An arginine on one of the target's helices lies at the heart of this site, offering a binder both a charged tip and a long aliphatic stem. The target is a bacterial stress-response A/B barrel domain-containing protein, and the binder is a nanobody. All structures and binding outcomes here are computed predictions, not measurements.

Target sequence: MFRHVVMFTWTEDATEDQKAEVATRLRELPAVIGQLRDYVVGADAGINEGNFDFAVVADFDSPEDYLVYRDHPTHRAVIAEFIAPIVASRAAVQYAF

Starting nanobody: EVQLVESGGGLVQAGGSLRLFCAASGFTFSSYWMAWLRQAPGKRREWVALISQGGSAYYADSVKDRFTISRDNAKNTVSLQMNSLKPEDTAIYFCARQDDDGFALWGQGTQVTVSS

Here is the predicted structure of the unmutated complex.
């Protein structure tokens, strides 16, 4: 199994509707990207200061299946339309398990 | 250092055509998806076209069938052919590299103005 983990911070001017739209559009991806074995996204719960704002955890059978997701045109359009306008920073890690 | 330089903007009558060009340097151009974005006065910046490493093109609905994105990996260039231009296409057009988190905008953009 191969896991892709990414976290975002949002810009200060990002609206709650814009943030919610990101989650909605990302959750639609498993229906069109069969390589996603597990796909979980969510906003930070706000319990601790200093956390990132949002996380994506995506599981695949292999690194090659991750590359299909990475370059999938529906995923790329979600990034362009909904994430790019509000993203401030990103951190990511990927590992086999 | 990464650099994207746009050119080809100008004033054109409605129904006319323009071709935009983008020269890229400072990164492995062939490894990245590339994009054209635009920003009209008082509007948020929006994507208009995406192109994969291998040249597969994708378009926003508002420009589909009128605009064509292309790339030349040997020359590190991206272009946007814009046909059947409308006053609503008036904007500053930006060439961008698509990263996994969004776009890095590297140039000043090029103005396209479509008059009626």
């Amino acid at each position: 199994m191969f896991r892709h983990v990414v976290m975002f911070t949002w810009t200060e001017d990002a609206t709650e509707d814009q943030k919610a739209e990101v989650a909605t559009r990302l959750r639609e991806l498993p229906a069109v990207i069969g390589q996603l074995r597990d796909y979980v996204v969510g906003a930070d719960a706000g319990i601790n200061e200093g956390n990132f704002d949002f996380a994506v955890v995506a599981d695949f059978d292999s690194p090659e299946d991750y590359l299909v997701y990475r370059d999938h045109p529906t995923h790329r359009a979600v990034i362009a339309e909904f994430i790019a306008p509000i993203v401030a920073s990103r951190a990511a890690v990927q590992y086999a398990f | 250092e990464v650099q994207l330089v746009e050119s080809g903007g100008g004033l054109v009558q409605a129904g006319g055509s323009l071709r935009l060009f983008c020269a890229a340097s400072g990164f492995t151009f062939s490894s990245y998806w590339m994009a054209w974005l635009r920003q009209a006065p008082g509007k948020r910046r929006e994507w208009v076209a995406l192109i994969s490493q291998g040249g597969s093109a994708y378009y926003a609905d508002s420009v589909k069938d009128r605009f064509t994105i292309s790339r030349d990996n040997a020359k590190n260039t991206v272009s946007l052919q814009m046909n059947s231009l409308k006053p609503e296409d008036t904007a500053i057009y930006f060439c961008a590299r698509q990263d996994d988190d969004g776009f890095a905008l590297w140039g000043q953009g090029t103005q396209v103005t479509v008059s009626s």

Residues are numbered sequentially along each chain, not by an antibody scheme. That arginine, Arg76, initially meets the binder's Trp33, Leu50 and Gln98. Along the target's helical face, binder Tyr58 rests on Pro73, Trp47 on Ala80 and Glu81, and Phe103 on Ala80 and the loop residue Ala84. The binder's Asp100 and Asp101 reach toward the target's strands. Each variant is built on the best design so far, called the baseline, and compared with it.

## Variant 1: D100P

Is the D100P variant predicted to bind the target more tightly than the starting design?

Prediction: No, less tightly. Asp100 in the binder's CDR3 forms a salt bridge with Arg90 on a target strand. Proline has no charge to offer and leans against the target's Arg70 instead, which apparently does not make up for the ion pair. The starting design remains the baseline.

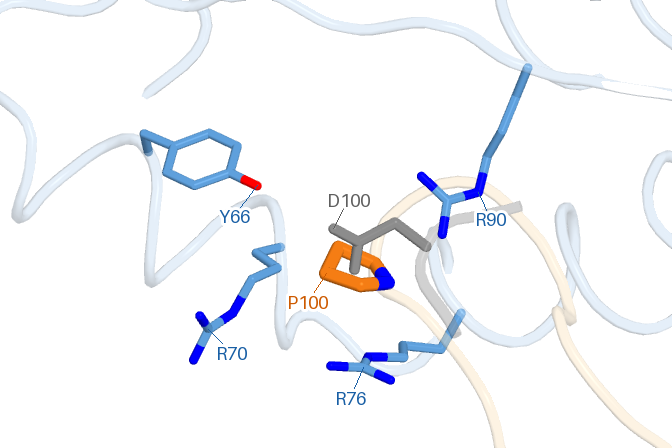
D100P, with the old side chain in gray, the new one in orange, and target residues Tyr66, Arg70, Arg76 and Arg90 in blue. These views use one predicted model apiece and draw its polar contacts as dashes; only those that persist from model to model count as bonds in the text.

## Variant 2: G102D

If G102D is made, does modelled binding suffer?

Prediction: No, it holds steady. Gly102 in CDR3 only grazes the target's Ile79 and Ala84. Aspartate reaches target Arg90, though without a salt bridge, while binder Gln98 loses a hydrogen bond to target Arg76. Gain and loss may cancel, and glycine stays.

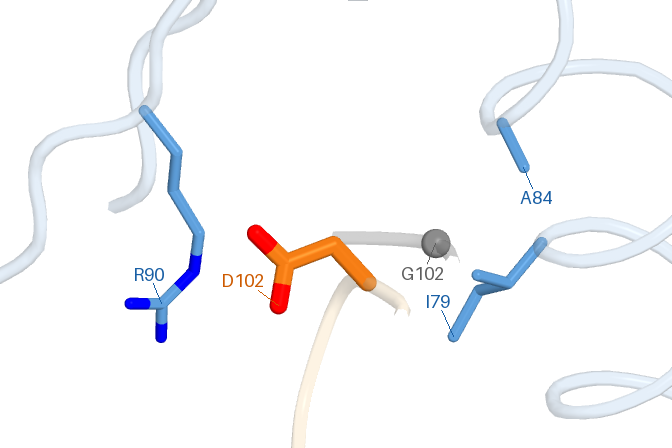
G102D beside target residues Ile79, Ala84 and Arg90.

## Variant 3: Y58I

Is Y58I expected to be a favourable substitution for binding?

Prediction: Yes, favourable. Both side chains at this CDR2 position lie against the target's Pro73. Elsewhere, binder Gln53 gains a hydrogen bond to target Asp71 and binder Asp100 a salt bridge with target Arg76, although binder Trp33 leaves Pro73. The compact isoleucine may cover the proline ring while letting its neighbours settle closer. Y58I joins the baseline.

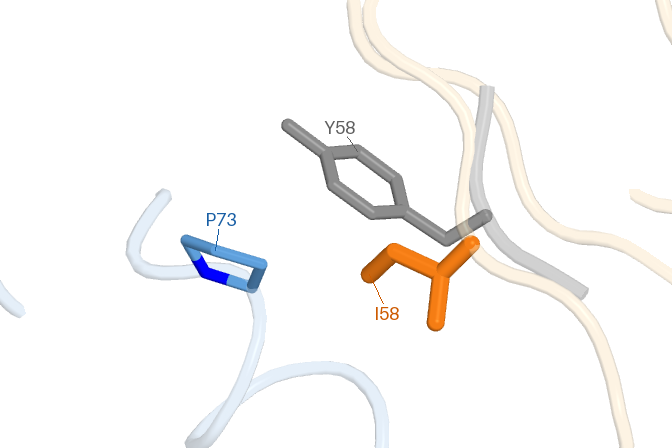
Y58I beside the target's Pro73.

## Variant 4: D101Y

Does D101Y leave the target more firmly bound in the model than the baseline does?

Prediction: No, about as firmly. Asp101 in CDR3 touches the target's Arg90, and tyrosine extends that contact to Phe8 and Val87. The ring's extra packing may only repay the loss of a negative charge near the arginine. Aspartate is retained.

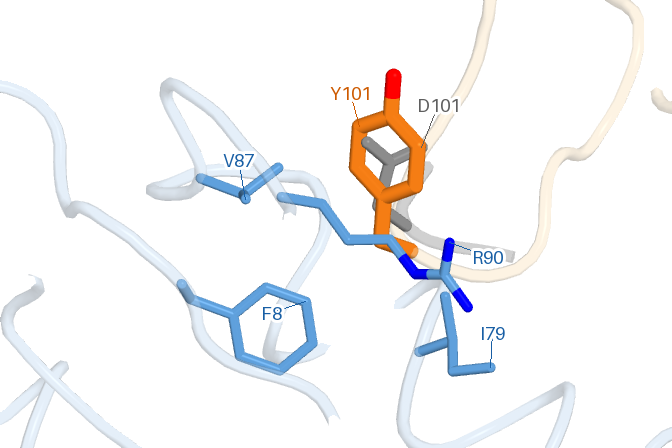
D101Y among target residues Phe8, Ile79, Val87 and Arg90.

## Variant 5: Q98E

Suppose Q98E is present. Is the nanobody predicted to become a poorer binder?

Prediction: Yes, a poorer one. Gln98 in CDR3 hydrogen-bonds to both the side chain and the backbone of target Arg76. Glutamate keeps the packing and the bond made by its own backbone, but trades the other bonds for a salt bridge. Unlike an amide, a carboxylate cannot donate a hydrogen bond to a backbone carbonyl, which probably outweighs the matched charges. Glutamine stays.

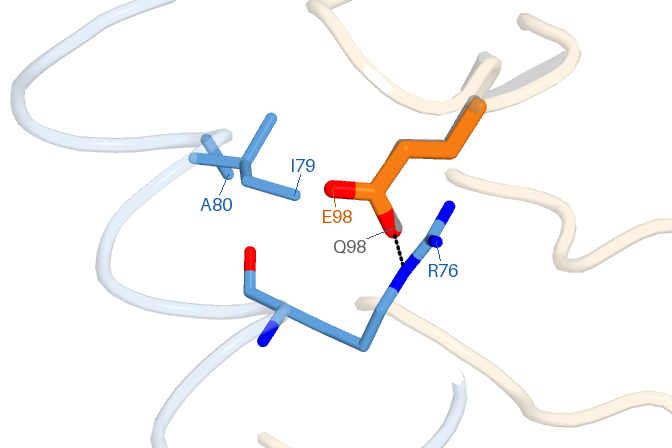
Q98E with target residues Arg76, Ile79 and Ala80.

## Variant 6: A104M

Does the A104M variant bind more tightly than the baseline in the model?

Prediction: Yes, more tightly. Ala104 in CDR3 makes no lasting contact, whereas methionine reaches the target's Ala80. Binder Asp100, Asp101 and Phe103 also gain packing against target Arg70, Val6 and Val87, respectively. Broader nonpolar contact seems to outweigh the losses, which are binder Gln53's hydrogen bond to Asp71, Gln98's packing on Arg76 and Asp100's salt bridge with Arg90. A104M is carried forward with Y58I.

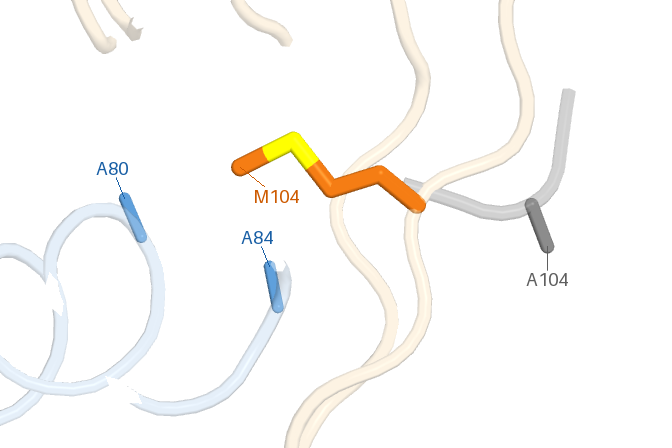
A104M beside target residues Ala80 and Ala84.

## Variant 7: I58R

If I58R is introduced, is binding expected to suffer?

Prediction: Yes, it suffers. Arginine keeps isoleucine's contact with target Pro73 and adds a hydrogen bond to its backbone. Binder Trp33 also returns to Pro73, and binder Gln53 bonds again to target Asp71. These gains do not explain the decline, though confining a long, charged side chain may be costly. Isoleucine remains.

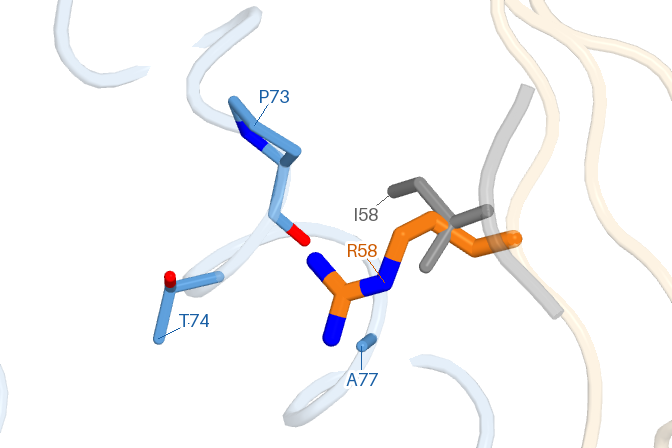
I58R near target residues Pro73, Thr74 and Ala77.

## Variant 8: S52N

Does S52N count as a favourable substitution for computed binding?

Prediction: It is neutral, neither favourable nor harmful. Neither serine nor asparagine at this CDR2 position keeps in touch with the target. Binder Trp33 picks up target Pro73 and binder Ile58 picks up target Ala77, without evident benefit. The baseline is unchanged.

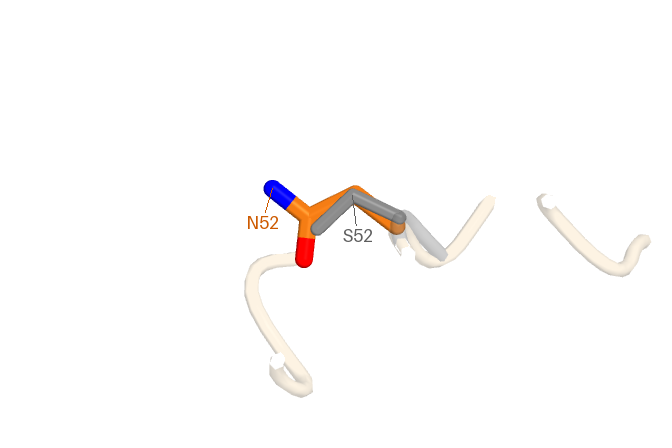
S52N, with no target residue close enough to be drawn.

## Variant 9: D101M

Is D101M predicted to leave the target held more firmly than the baseline does?

Prediction: No, less firmly. In this baseline, binder Asp101 lies against the target's Val6, Phe8 and Arg90 and forms a salt bridge with that arginine. Methionine touches Val6, Arg90 and Ala92, giving up Phe8 and the ion pair. Binder Asp99 pairs with Arg90 instead, but that appears to be an inadequate replacement. Asp101 is kept.

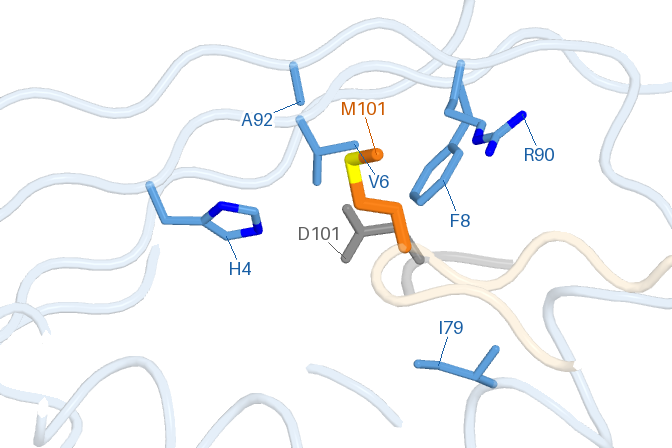
D101M among target residues His4, Val6, Phe8, Ile79, Arg90 and Ala92.

## Variant 10: D101H

Suppose the nanobody carries D101H. Does it become a poorer binder in the model?

Prediction: Yes, a far poorer one. Histidine still touches target Arg90 but loses the salt bridge and the contacts with Val6 and Phe8. Farther away, binder Trp33 loses its hydrogen bond to target Asp71. The interface seems to shift, and new contacts, including a salt bridge from binder Asp100 to target Arg70, do not rescue it. The baseline stands.

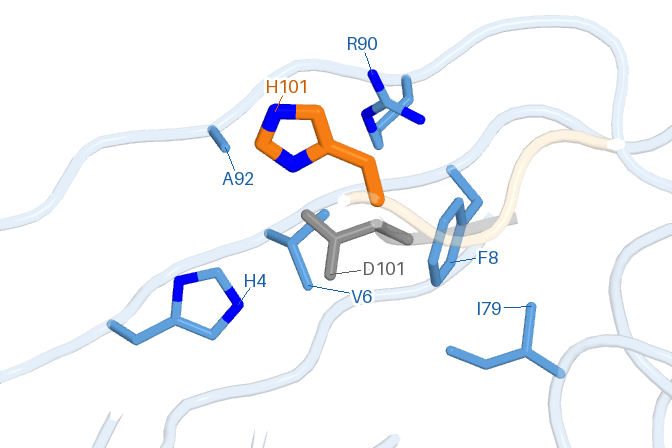
D101H with target residues His4, Val6, Phe8, Ile79, Arg90 and Ala92.

## Variant 11: I58M

Is the I58M variant expected to bind more tightly than the baseline?

Prediction: No, less tightly. Methionine meets target Pro73 as isoleucine does, and binder Met104 gains target Ala84, so the contacts leave the result unexplained. A short, branched side chain may simply fit here better than a long, flexible one. Ile58 stays.

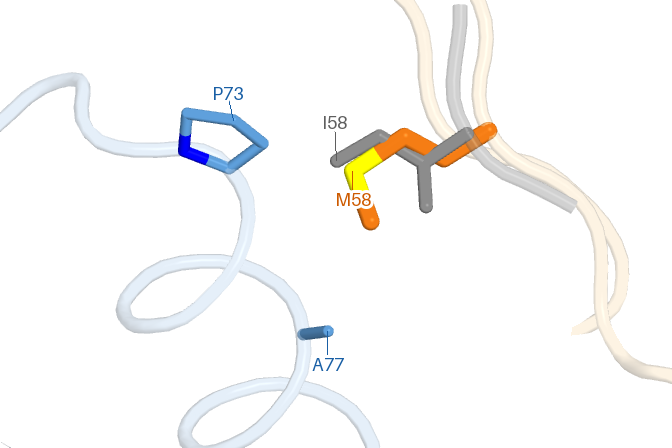
I58M beside target residues Pro73 and Ala77.

## Variant 12: W33E

If W33E is made, does predicted binding suffer?

Prediction: Yes, severely. Trp33 in CDR1 hydrogen-bonds to the target's Asp71 and lies against both Asp71 and Arg76. With glutamate, the nanobody cannot be placed reliably on the target. The likely causes are the loss of the broad indole ring and the arrival of a negative charge beside Asp71. Tryptophan is retained.

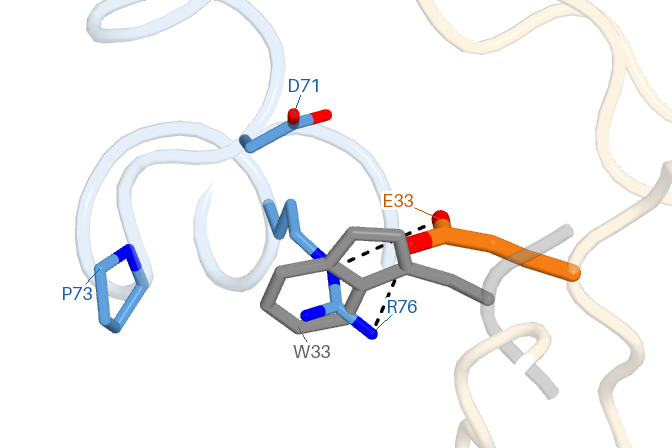
W33E with target residues Asp71, Pro73 and Arg76.

## Variant 13: F103P

Is F103P a favourable substitution for modelled binding?

Prediction: Yes, favourable. By now Phe103 in CDR3 lies along the target's Val87, Ala88, Ser89 and Arg90. Proline keeps only Val87 and Arg90, but binder Gln98 gains contact with target Ile79, and binder Met104 with target Ala84. Proline's restricted backbone may hold the loop in a shape that seats its neighbours better. F103P enters the baseline alongside Y58I and A104M.

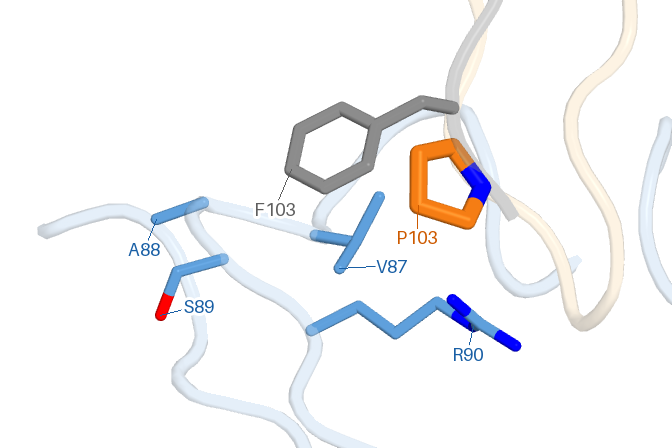
F103P along target residues Val87, Ala88, Ser89 and Arg90.

## Variant 14: G102N

Is the target expected to be bound more firmly with G102N than with the baseline?

Prediction: No, far less firmly. Binder Gly102 skims the target's Ile79, Ile83, Ala84 and Val87, whereas asparagine lies against Arg90. Binder Asp101 gains target Ile79, but Gln98 loses it, and the hydrogen bonds from Asp100's backbone to target Arg90 and from Asp101 to target His4 vanish. Aspartate is tolerated here in the starting design, so the remodelled loop may have come to need glycine's small size or flexibility. Glycine stays.

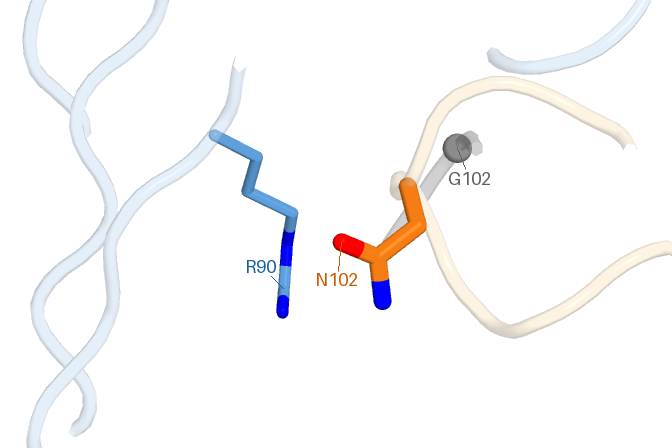
G102N beside target Arg90, with the old binder laid onto the new pose.

## Variant 15: I58Y

Suppose I58Y restores the original tyrosine. Is the result predicted to be a poorer binder?

Prediction: Yes, a much poorer one. Contact with target Pro73 persists, and binder Leu50 gains target Ala77. However, binder Trp33 loses its hydrogen bond to target Asp71, and binder Gln98 loses both its backbone bond to target Arg76 and its contact with Ile79. The bulky ring plausibly nudges the nanobody out of register. Isoleucine is kept.

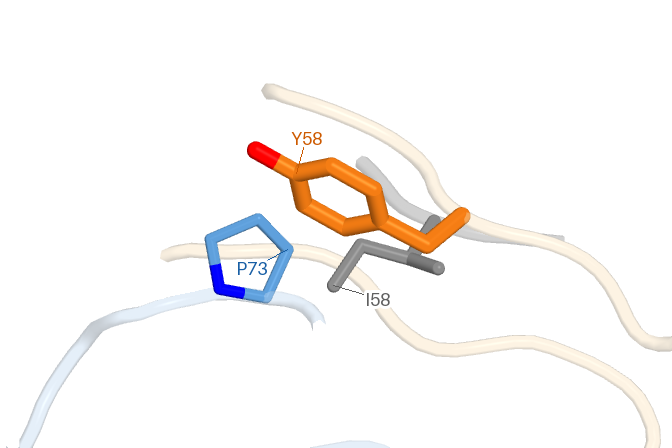
I58Y next to the target's Pro73.

## Variant 16: L50H

Is the L50H variant computed to bind more tightly than the baseline?

Prediction: No, far less tightly. Leu50 in CDR2 sits against the target's Arg76 and Ala80, and histidine yields no trustworthy arrangement of the complex. A rigid, polar ring probably suits this spot poorly compared with an aliphatic side chain. Leucine remains.

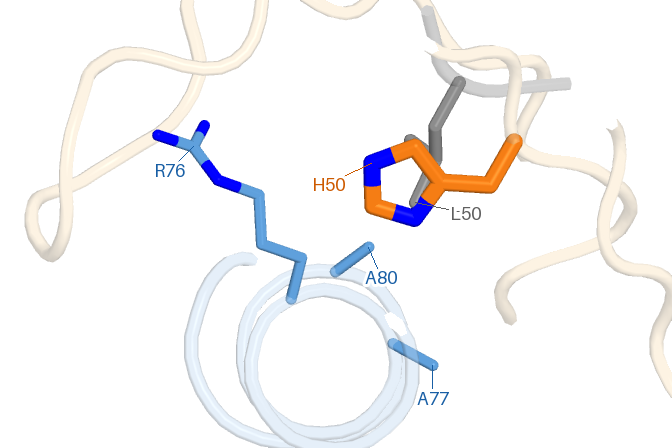
L50H with target residues Arg76, Ala77 and Ala80.

## Variant 17: D99E

If D99E is introduced, does binding suffer in the model?

Prediction: Yes, it suffers. Asp99 in CDR3 only brushes the target's Arg76 and Ile79, and glutamate brushes Arg76 alone. The charge is unchanged, but binder Gln98 loses its contact with target Ile79, suggesting that the extra length disturbs the loop. Aspartate stays.

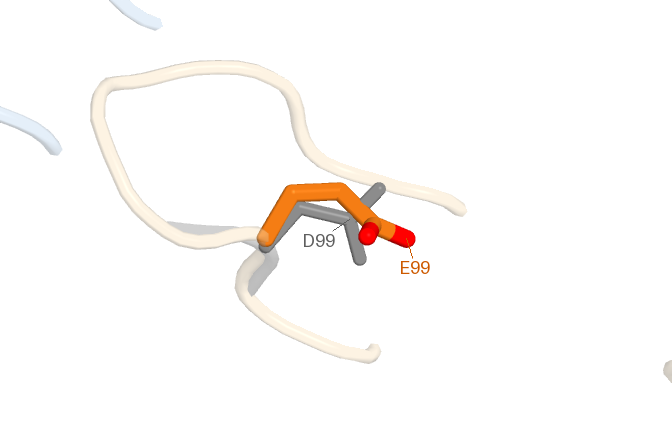
D99E, with no target residue near enough to be shown.

## Variant 18: L50P

Is L50P predicted to be favourable for binding?

Prediction: No, strongly unfavourable. Where the binder's leucine covers target Arg76 and Ala80, proline leaves the model without a dependable binding position. It has less reach and may also distort the nanobody's own strand. Together with L50H, this suggests that leucine's shape and nonpolar surface both matter. The baseline stands.

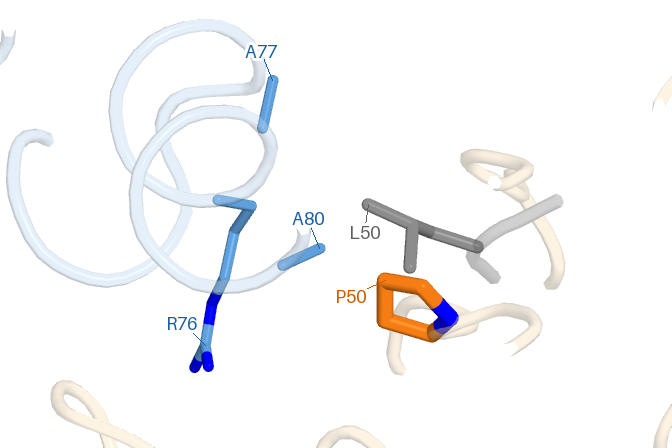
L50P near target residues Arg76, Ala77 and Ala80.

## What the target wants

The best design is Y58I+F103P+A104M. It is predicted to bind far better than the starting nanobody, and its interface is modelled with confidence.

Final nanobody: EVQLVESGGGLVQAGGSLRLFCAASGFTFSSYWMAWLRQAPGKRREWVALISQGGSAIYADSVKDRFTISRDNAKNTVSLQMNSLKPEDTAIYFCARQDDDGPMLWGQGTQVTVSS

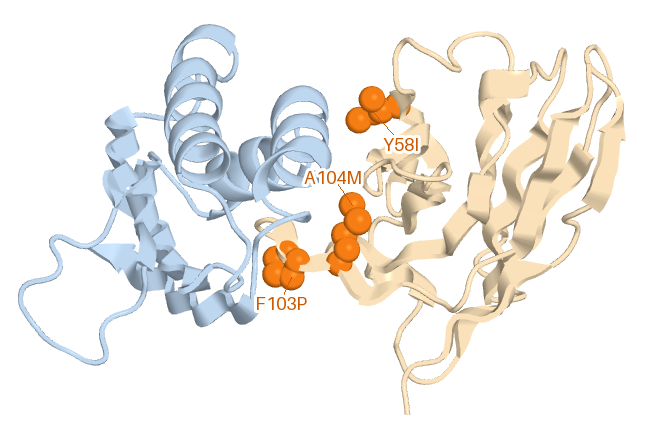
The whole final complex, with the target in pale blue, the binder in pale orange and the side chains that differ from the start as orange spheres.

On the target's helical face, the predictions favour nonpolar cover combined with well-placed hydrogen bonds. Target Arg76 is surrounded by the binder's tryptophan at 33, which also bonds to Asp71, leucine at 50, a neutral amide at 98 and aspartate at 100. A compact, branched residue at binder position 58 suits target Pro73, and methionine at 104 spans target Ala80 and Ala84. The binder's framework Trp47 covers target Ala77, Ala80 and Glu81, although no variant tests it.

Toward the target's strands, the predictions favour aspartate at binder position 101, where it pairs with Arg90, hydrogen-bonds to His4 and rests on Val6 and Phe8. Aspartate at 99, glycine at 102 and proline at 103 appear to give CDR3 the shape it needs.

The predictions argue against glutamate at binder positions 33, 98 or 99, histidine or proline at 50, long or aromatic side chains at 58, and proline at 100. In the later baselines they also disfavour methionine or histidine at 101 and asparagine at 102. An added contact or a matched charge is not enough in itself, so each substitution is best judged by its modelled effect on the whole interface.